Interviewer: How does the starting design, a 63-residue minibinder, sit on its target, a winged helix-turn-helix domain-containing protein from Terriglobia?

The target is: MSEEKRNWREDLKIFRERLGGLTEAKKALAKDQRDTTKAIQEALKEGPRTVPEISSLTKIPTQKVLWYIMAMKRYNKVAEAGQAGDYYRYQWKEASS

The starting binder is: SSEEELLAKLDRLIKQVIERNPEYRSGFEDMKKIEPNPKKARIIFLLMIGFNYEEIAEEVKKQ

Co-folded model of the target and the binder:
Amino acid sequence: MSEEKRNWREDLKIFRERLGGLTEAKKALAKDQRDTTKAIQEALKEGPRTVPEISSLTKIPTQKVLWYIMAMKRYNKVAEAGQAGDYYRYQWKEASS
Amino acid sequence: SSEEELLAKLDRLIKQVIERNPEYRSGFEDMKKIEPNPKKARIIFLLMIGFNYEEIAEEVKKQ
Repeated sequence: MSEEKRNWREDLKIFRERLGGLTEAKKALAKDQRDTTKAIQEALKEGPRTVPEISSLTKIPTQKVLWYIMAMKRYNKVAEAGQAGDYYRYQWKEASS
Repeated sequence: SSEEELLAKLDRLIKQVIERNPEYRSGFEDMKKIEPNPKKARIIFLLMIGFNYEEIAEEVKKQ
């Protein structure tokens, strides 16, 4: 009887710790997503840019930048705006009415 | 070799994807410049546009 109650309290403590850890991981991922999106948007505010140019301005690796650019294209936030050398330029699309 | 065969299958799959979704062409061309390993560039491109590893494997088998 008392050992079951003691074990139950310990199980509950372990469960709470796991939930807290998962919540913090989800918060960190969401923050990184928002920070990355904001940085790329800021890099595009003054005109169209290539992935390496955005990467240089934001300090985000080129592959990650391209990943976000393609997602933003899919949701119609970014469009192609010509080429510069071997790379495409991308521009931020203004909010549509 | 089996590596060359896989690369050809990836190319056929990607050609089909871009034919249906021309807006992805710039991403593929940019990825090939960013990632020098040709197999890796193709796999990363497919992951980037929404495929997972299981879907890539299944679609490659069809090629």

Designer: Every structure and binding effect here is a computed prediction, with no laboratory measurement behind it. The binder presents its second and third helices. Its Y24, M31, I34, L47 and M48 cover a largely nonpolar helical patch around target L66, W67 and M70. Alongside, binder S26 hydrogen-bonds to target K73, E80 and Y90, and binder D30 to target Y90 and the backbone of Y88.

Interviewer: Taking that as the baseline, what do the binder swaps D30E, M31L, L47K and M48T do?

Designer: The modelled interaction gets much weaker, and no reliable pose emerges. Glutamate may be too long for D30's hydrogen bonds, while lysine and threonine offer target W67 less nonpolar surface. No single swap can be blamed.

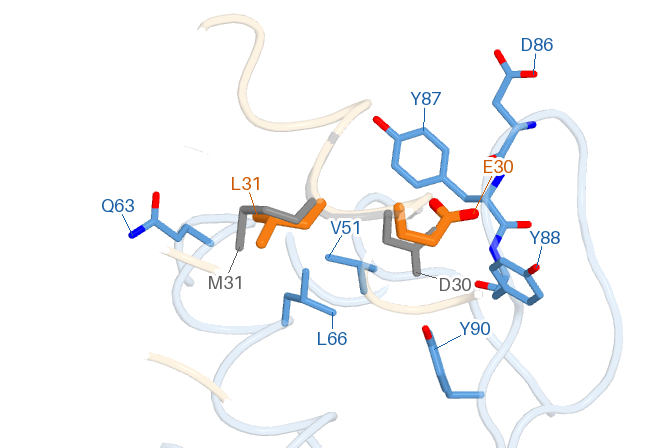
D30E and M31L laid onto the earlier pose near target L66, Y88 and Y90, with old side chains gray, new ones orange and target residues blue. In every panel, a dashed line is a polar contact in that particular model; some don't hold up in repeat predictions, and the text doesn't count them.

Interviewer: What about N21E with M31Q?

Designer: The design is far more likely to bind, by the model, and becomes the baseline. Glutamine keeps methionine's contact with target L66, and its amide adds a hydrogen bond to target Q63. The backbone of binder M48 also gains one to target R74. Loop position 21 has no lasting contact either way, so Q31 is the more visible explanation, though it isn't isolated.

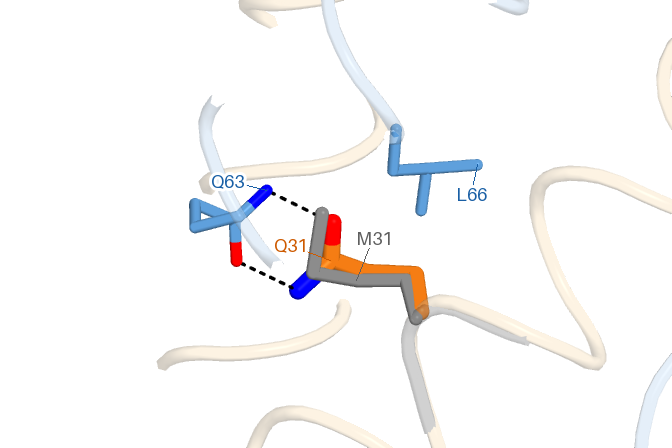
M31Q beside target Q63 and L66.

Interviewer: And E29M with L47M?

Designer: The modelled interaction gets weaker, so the baseline stays. Position 29 still rests against target Y88, and 47 still grazes target W67. Binder K33 gains a salt bridge to target D86, while M48 loses its bond to target R74. That trade doesn't clearly explain the decline.

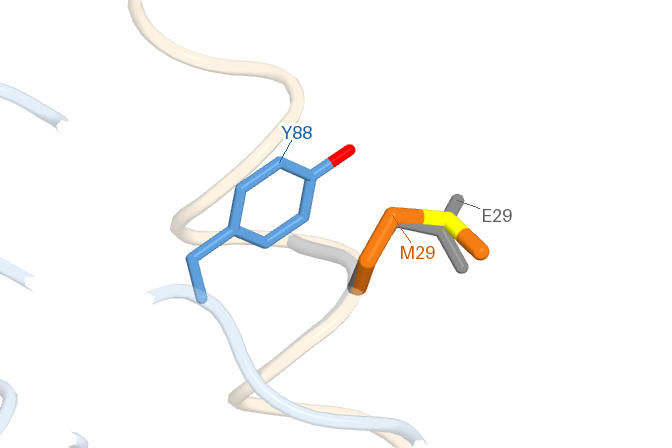
E29M near target Y88, with the old binder laid onto the new pose.

Interviewer: How do L47K and M48T fare on their own?

Designer: They make the modelled interaction much weaker. K47 leaves target W67, and T48 hydrogen-bonds to W67 but lacks methionine's reach to target L66. The binder shifts, and new contacts, including binder Y24 to target R74, don't compensate. This patch seems to prefer a long, flexible nonpolar chain.

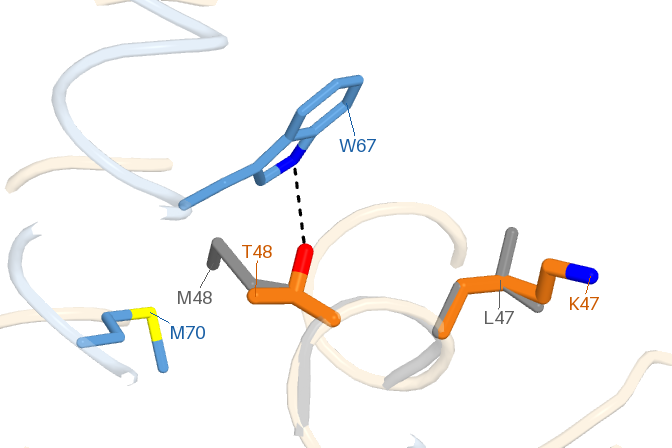
M48T and L47K near target W67 and M70, with the old binder laid onto the new pose.

Interviewer: The next step combines E23R, Y24I, Q31I and K33R. What happens?

Designer: Binding is far less likely, by the model, with no dependable placement. Isoleucine cannot make Q31's hydrogen bond to target Q63, and R23 would bring positive charge near target K73. Either could contribute.

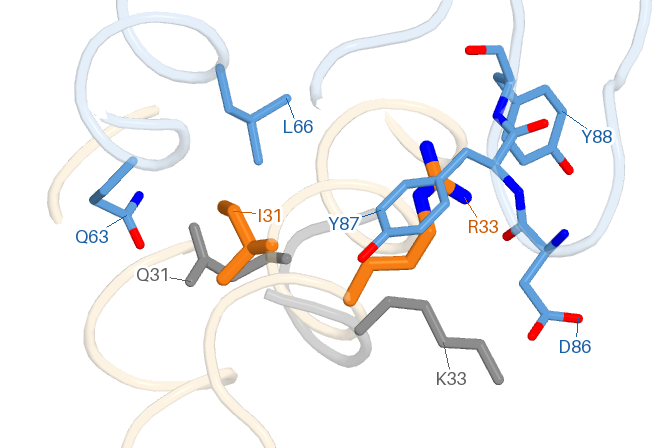
K33R and Q31I laid onto the earlier pose near target Q63, L66, D86 and Y87.

Interviewer: What comes of D30L and I34F?

Designer: A much weaker modelled interaction, without a settled pose. Leucine is near aspartate's size but cannot form its side-chain hydrogen bonds. Phenylalanine may also crowd target T62, Q63 and L66, where I34 fits.

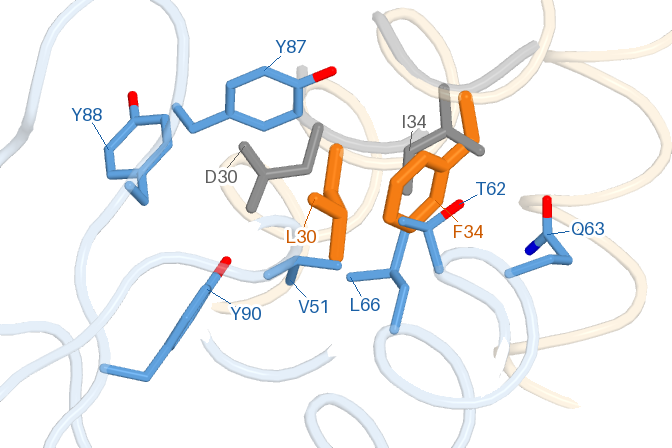
D30L and I34F laid onto the earlier pose near target T62, L66, Y88 and Y90.

Interviewer: And E23S with G27L?

Designer: The model makes this variant far less likely to bind and cannot place it reliably. Binder G27 lies just against target L66, M70 and Y90, so leucine may wedge the surfaces apart. E23 bonds to target K73 through its backbone, which serine could in principle preserve.

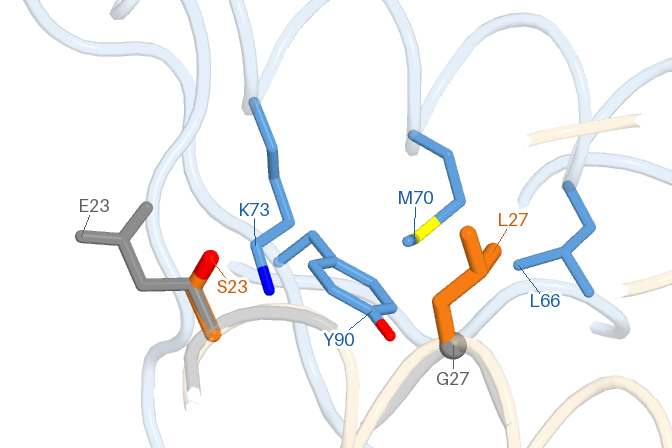
G27L and E23S laid onto the earlier pose near target L66, M70, K73 and Y90.

Interviewer: What do E23N and K33Q do?

Designer: The modelled interaction gets stronger, and both swaps join the baseline. N23 keeps the backbone bond to target K73, and Q33 lies against target D86 and Y87 as lysine does. Charged side chains become neutral amides, but the unchanged contacts leave the gain unexplained.

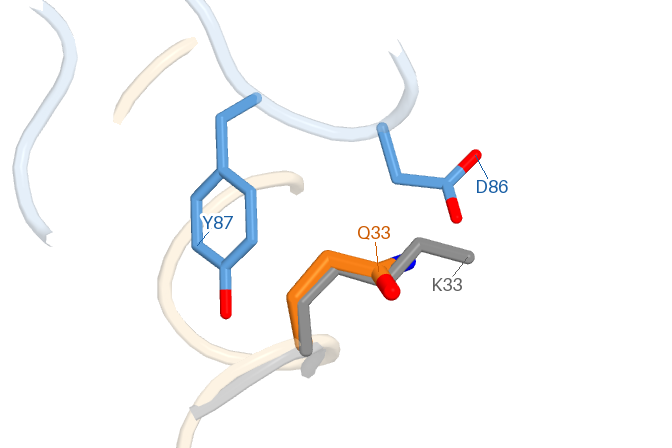
K33Q beside target D86 and Y87.

Interviewer: How about Y24M, I34L, L47N and I49T?

Designer: Binding becomes more likely, by the model, and all four carry forward. Position 24 moves from target M70 to K73 and R74. L34 keeps target T62 and L66 while trading Q63 for Y87, and N47 still only brushes target W67. Target R74 gains a backbone hydrogen bond from binder T49 and a salt bridge with binder E21, while binder N23 bonds more extensively to target K73. That polar network plausibly helps, but credit belongs to the group.

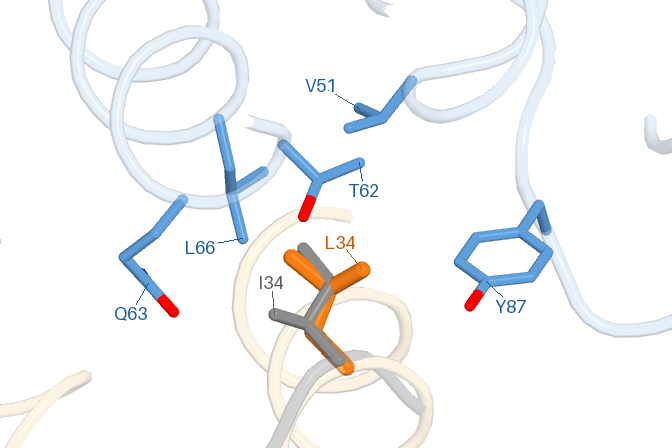
I34L among target T62, Q63, L66 and Y87.

Interviewer: From that baseline, what about M48T and T49G?

Designer: The modelled interaction gets much weaker. T48 again gains a hydrogen bond to target W67 and loses target L66, suggesting that methionine's reach matters more. G49 gives up the backbone bond to target R74, and binder N23 loosens its hold on target K73.

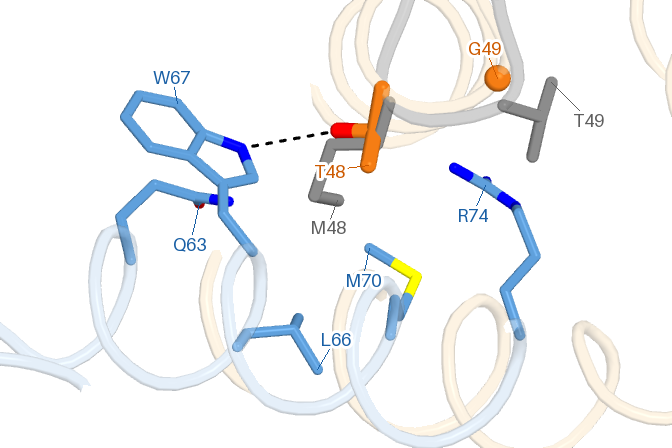
M48T and T49G near target L66, W67, M70 and R74.

Interviewer: And a step with E21D, E29D, Q33S and F45Y?

Designer: It is far less likely to bind, by the model, and has no trustworthy pose. The first three swaps shorten side chains that reach target R74, Y88, and D86 and Y87, respectively. Tyrosine adds a hydroxyl where binder F45 meets target M70, possibly a poor place for a polar group.

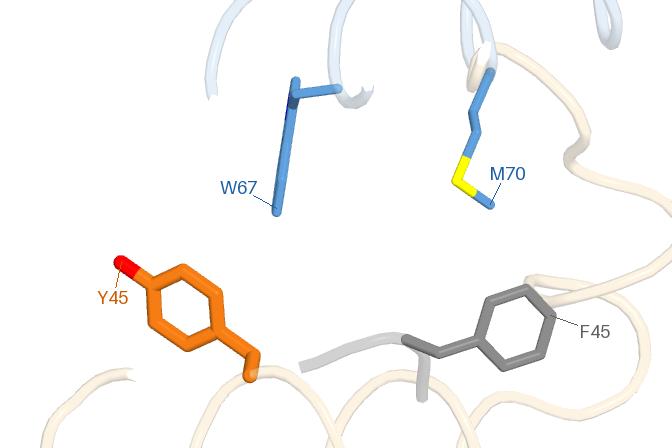
F45Y laid onto the earlier pose near target W67 and M70.

Interviewer: What follows from E29K, D30I, L34F and F45Y?

Designer: The modelled interaction weakens sharply, leaving the placement uncertain. Isoleucine cannot supply D30's bonds to target Y88 and Y90. However, this step also reverses a charge and repeats F34 and Y45, so the causes stay entangled.

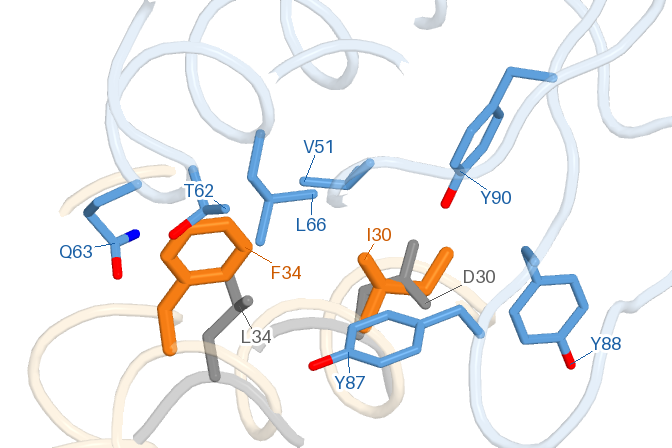
D30I and L34F laid onto the earlier pose near target T62, L66, Y87, Y88 and Y90.

Interviewer: What about G27A with F45L?

Designer: By the model, binding is much less likely, and no convincing complex forms. Even a methyl group may be too much at 27, which would fit the G27L result. Losing F45's ring against target M70 could also matter.

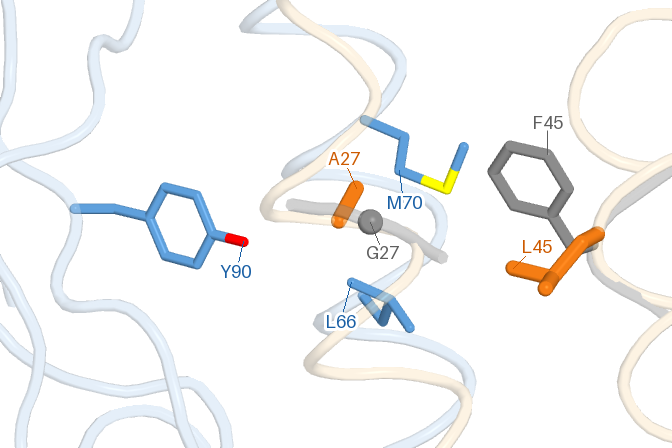
G27A and F45L laid onto the earlier pose near target L66, M70 and Y90.

Interviewer: How do E21K, M24I, S26H and Q31E fare?

Designer: They give a much weaker modelled interaction and no clear pose. Lysine would face target R74 with a like charge, and histidine probably cannot fit where S26 bonds to target K73, E80 and Y90. Glutamate at 31 would put a charge beside the target's nonpolar L66.

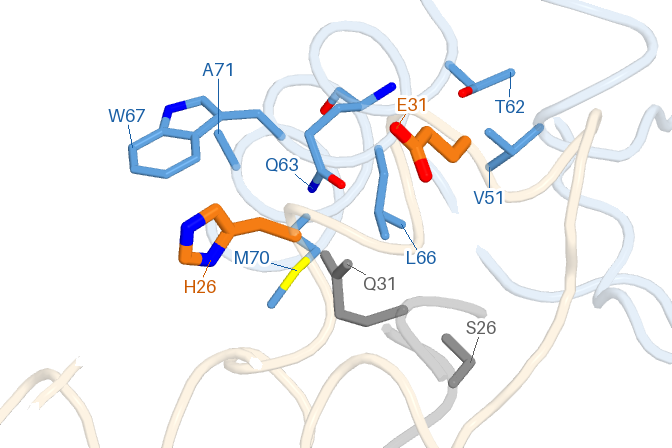
S26H and Q31E laid onto the earlier pose, with target Q63, L66, W67 and M70 drawn.

Interviewer: And D30N with M48F?

Designer: The design becomes far less likely to bind, by the model, with its position unresolved. Asparagine keeps aspartate's shape but replaces an accepting oxygen with a donor group, which may spoil the bonds to target Y88 and Y90. Alternatively, a rigid ring may not follow methionine's path across target L66, W67 and M70.

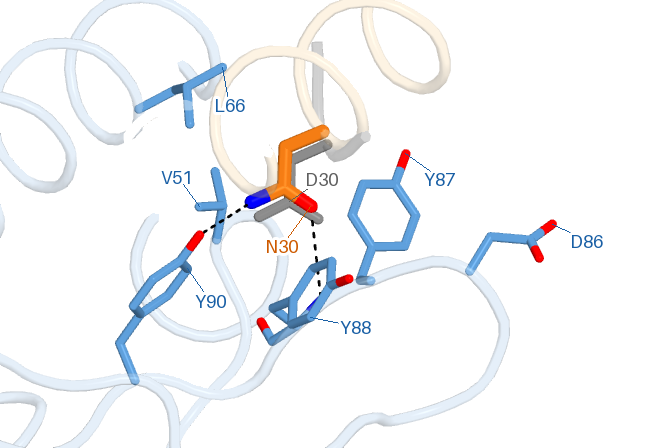
D30N near target L66, Y87, Y88 and Y90.

Interviewer: What happens with N23W, F45W, N47W and T49W?

Designer: The modelled interaction gets much weaker. W23 lies against target M70, K73 and R74 and keeps its own backbone bond, but loses asparagine's other bonds to K73. The other tryptophans find no lasting contact, and the salt bridge from binder E21 to target R74 disappears. The added bulk appears to disrupt the polar network.

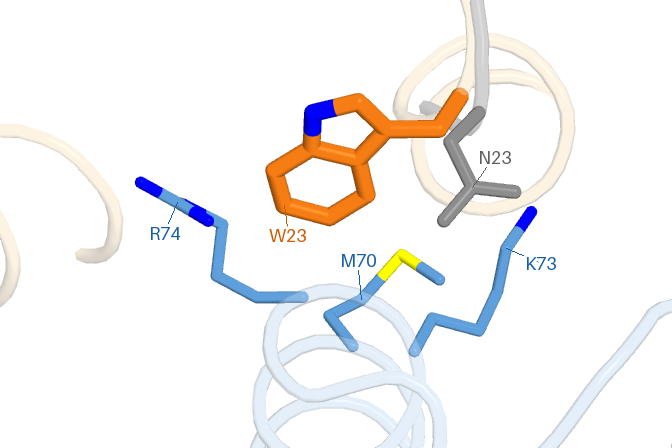
N23W beside target M70, K73 and R74.

Interviewer: And E21K, Q33F, F45W and N47D?

Designer: Binding is much less likely, by the model. K21 replaces the salt bridge with a positive charge close to target R74, presumably repelling it, and binder T49 loses its bond there. W45 loses target M70, while F33 and D47 keep much the same contacts as their predecessors.

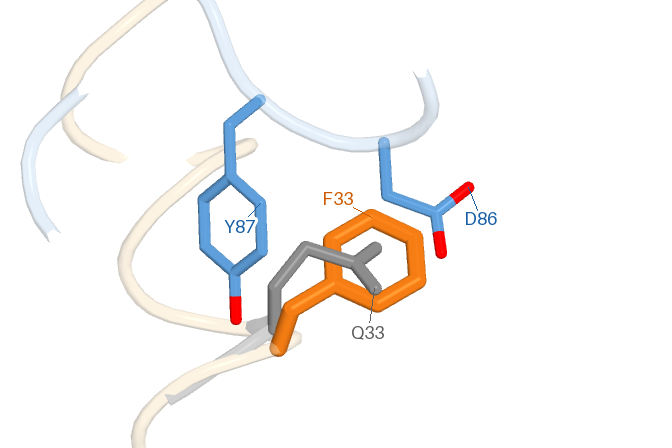
Q33F beside target D86 and Y87.

Interviewer: Which design comes out best overall?

Designer: The one carrying N21E, E23N, Y24M, M31Q, K33Q, I34L, L47N and I49T. Its modelled interaction is much stronger than the starting design's, and its interface is predicted with confidence.

Its sequence is: SSEEELLAKLDRLIKQVIEREPNMRSGFEDQKQLEPNPKKARIIFLNMTGFNYEEIAEEVKKQ

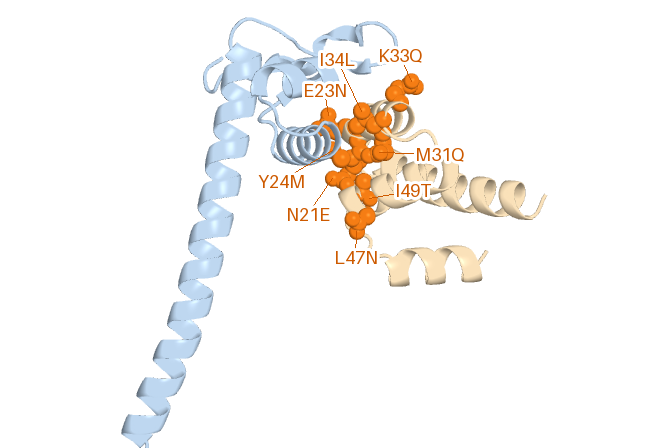
The whole final complex, with the target pale blue, the binder pale orange and side chains that differ from the start as orange spheres.

Interviewer: So what does this target want from a binder?

Designer: The swaps come in groups, so preferences at single positions are inferences. On binder helix 2, the predictions favor a small hydroxyl at 26, glycine at 27 and aspartate at 30, fitting closely around target Y88 and Y90. Around target L66 and M70, they favor leucine or isoleucine at binder position 34, phenylalanine at 45 and flexible methionine at 48, with glutamine at 31 reaching target Q63. Toward target K73 and R74, they favor the binder's acidic E21, amide N23, flexible M24 and a backbone bond from T49.

They disfavor added bulk at binder positions 26 and 27, replacing D30, a ring at 34 or 48, threonine at 48, positive charge at 21 and tryptophans along helix 3.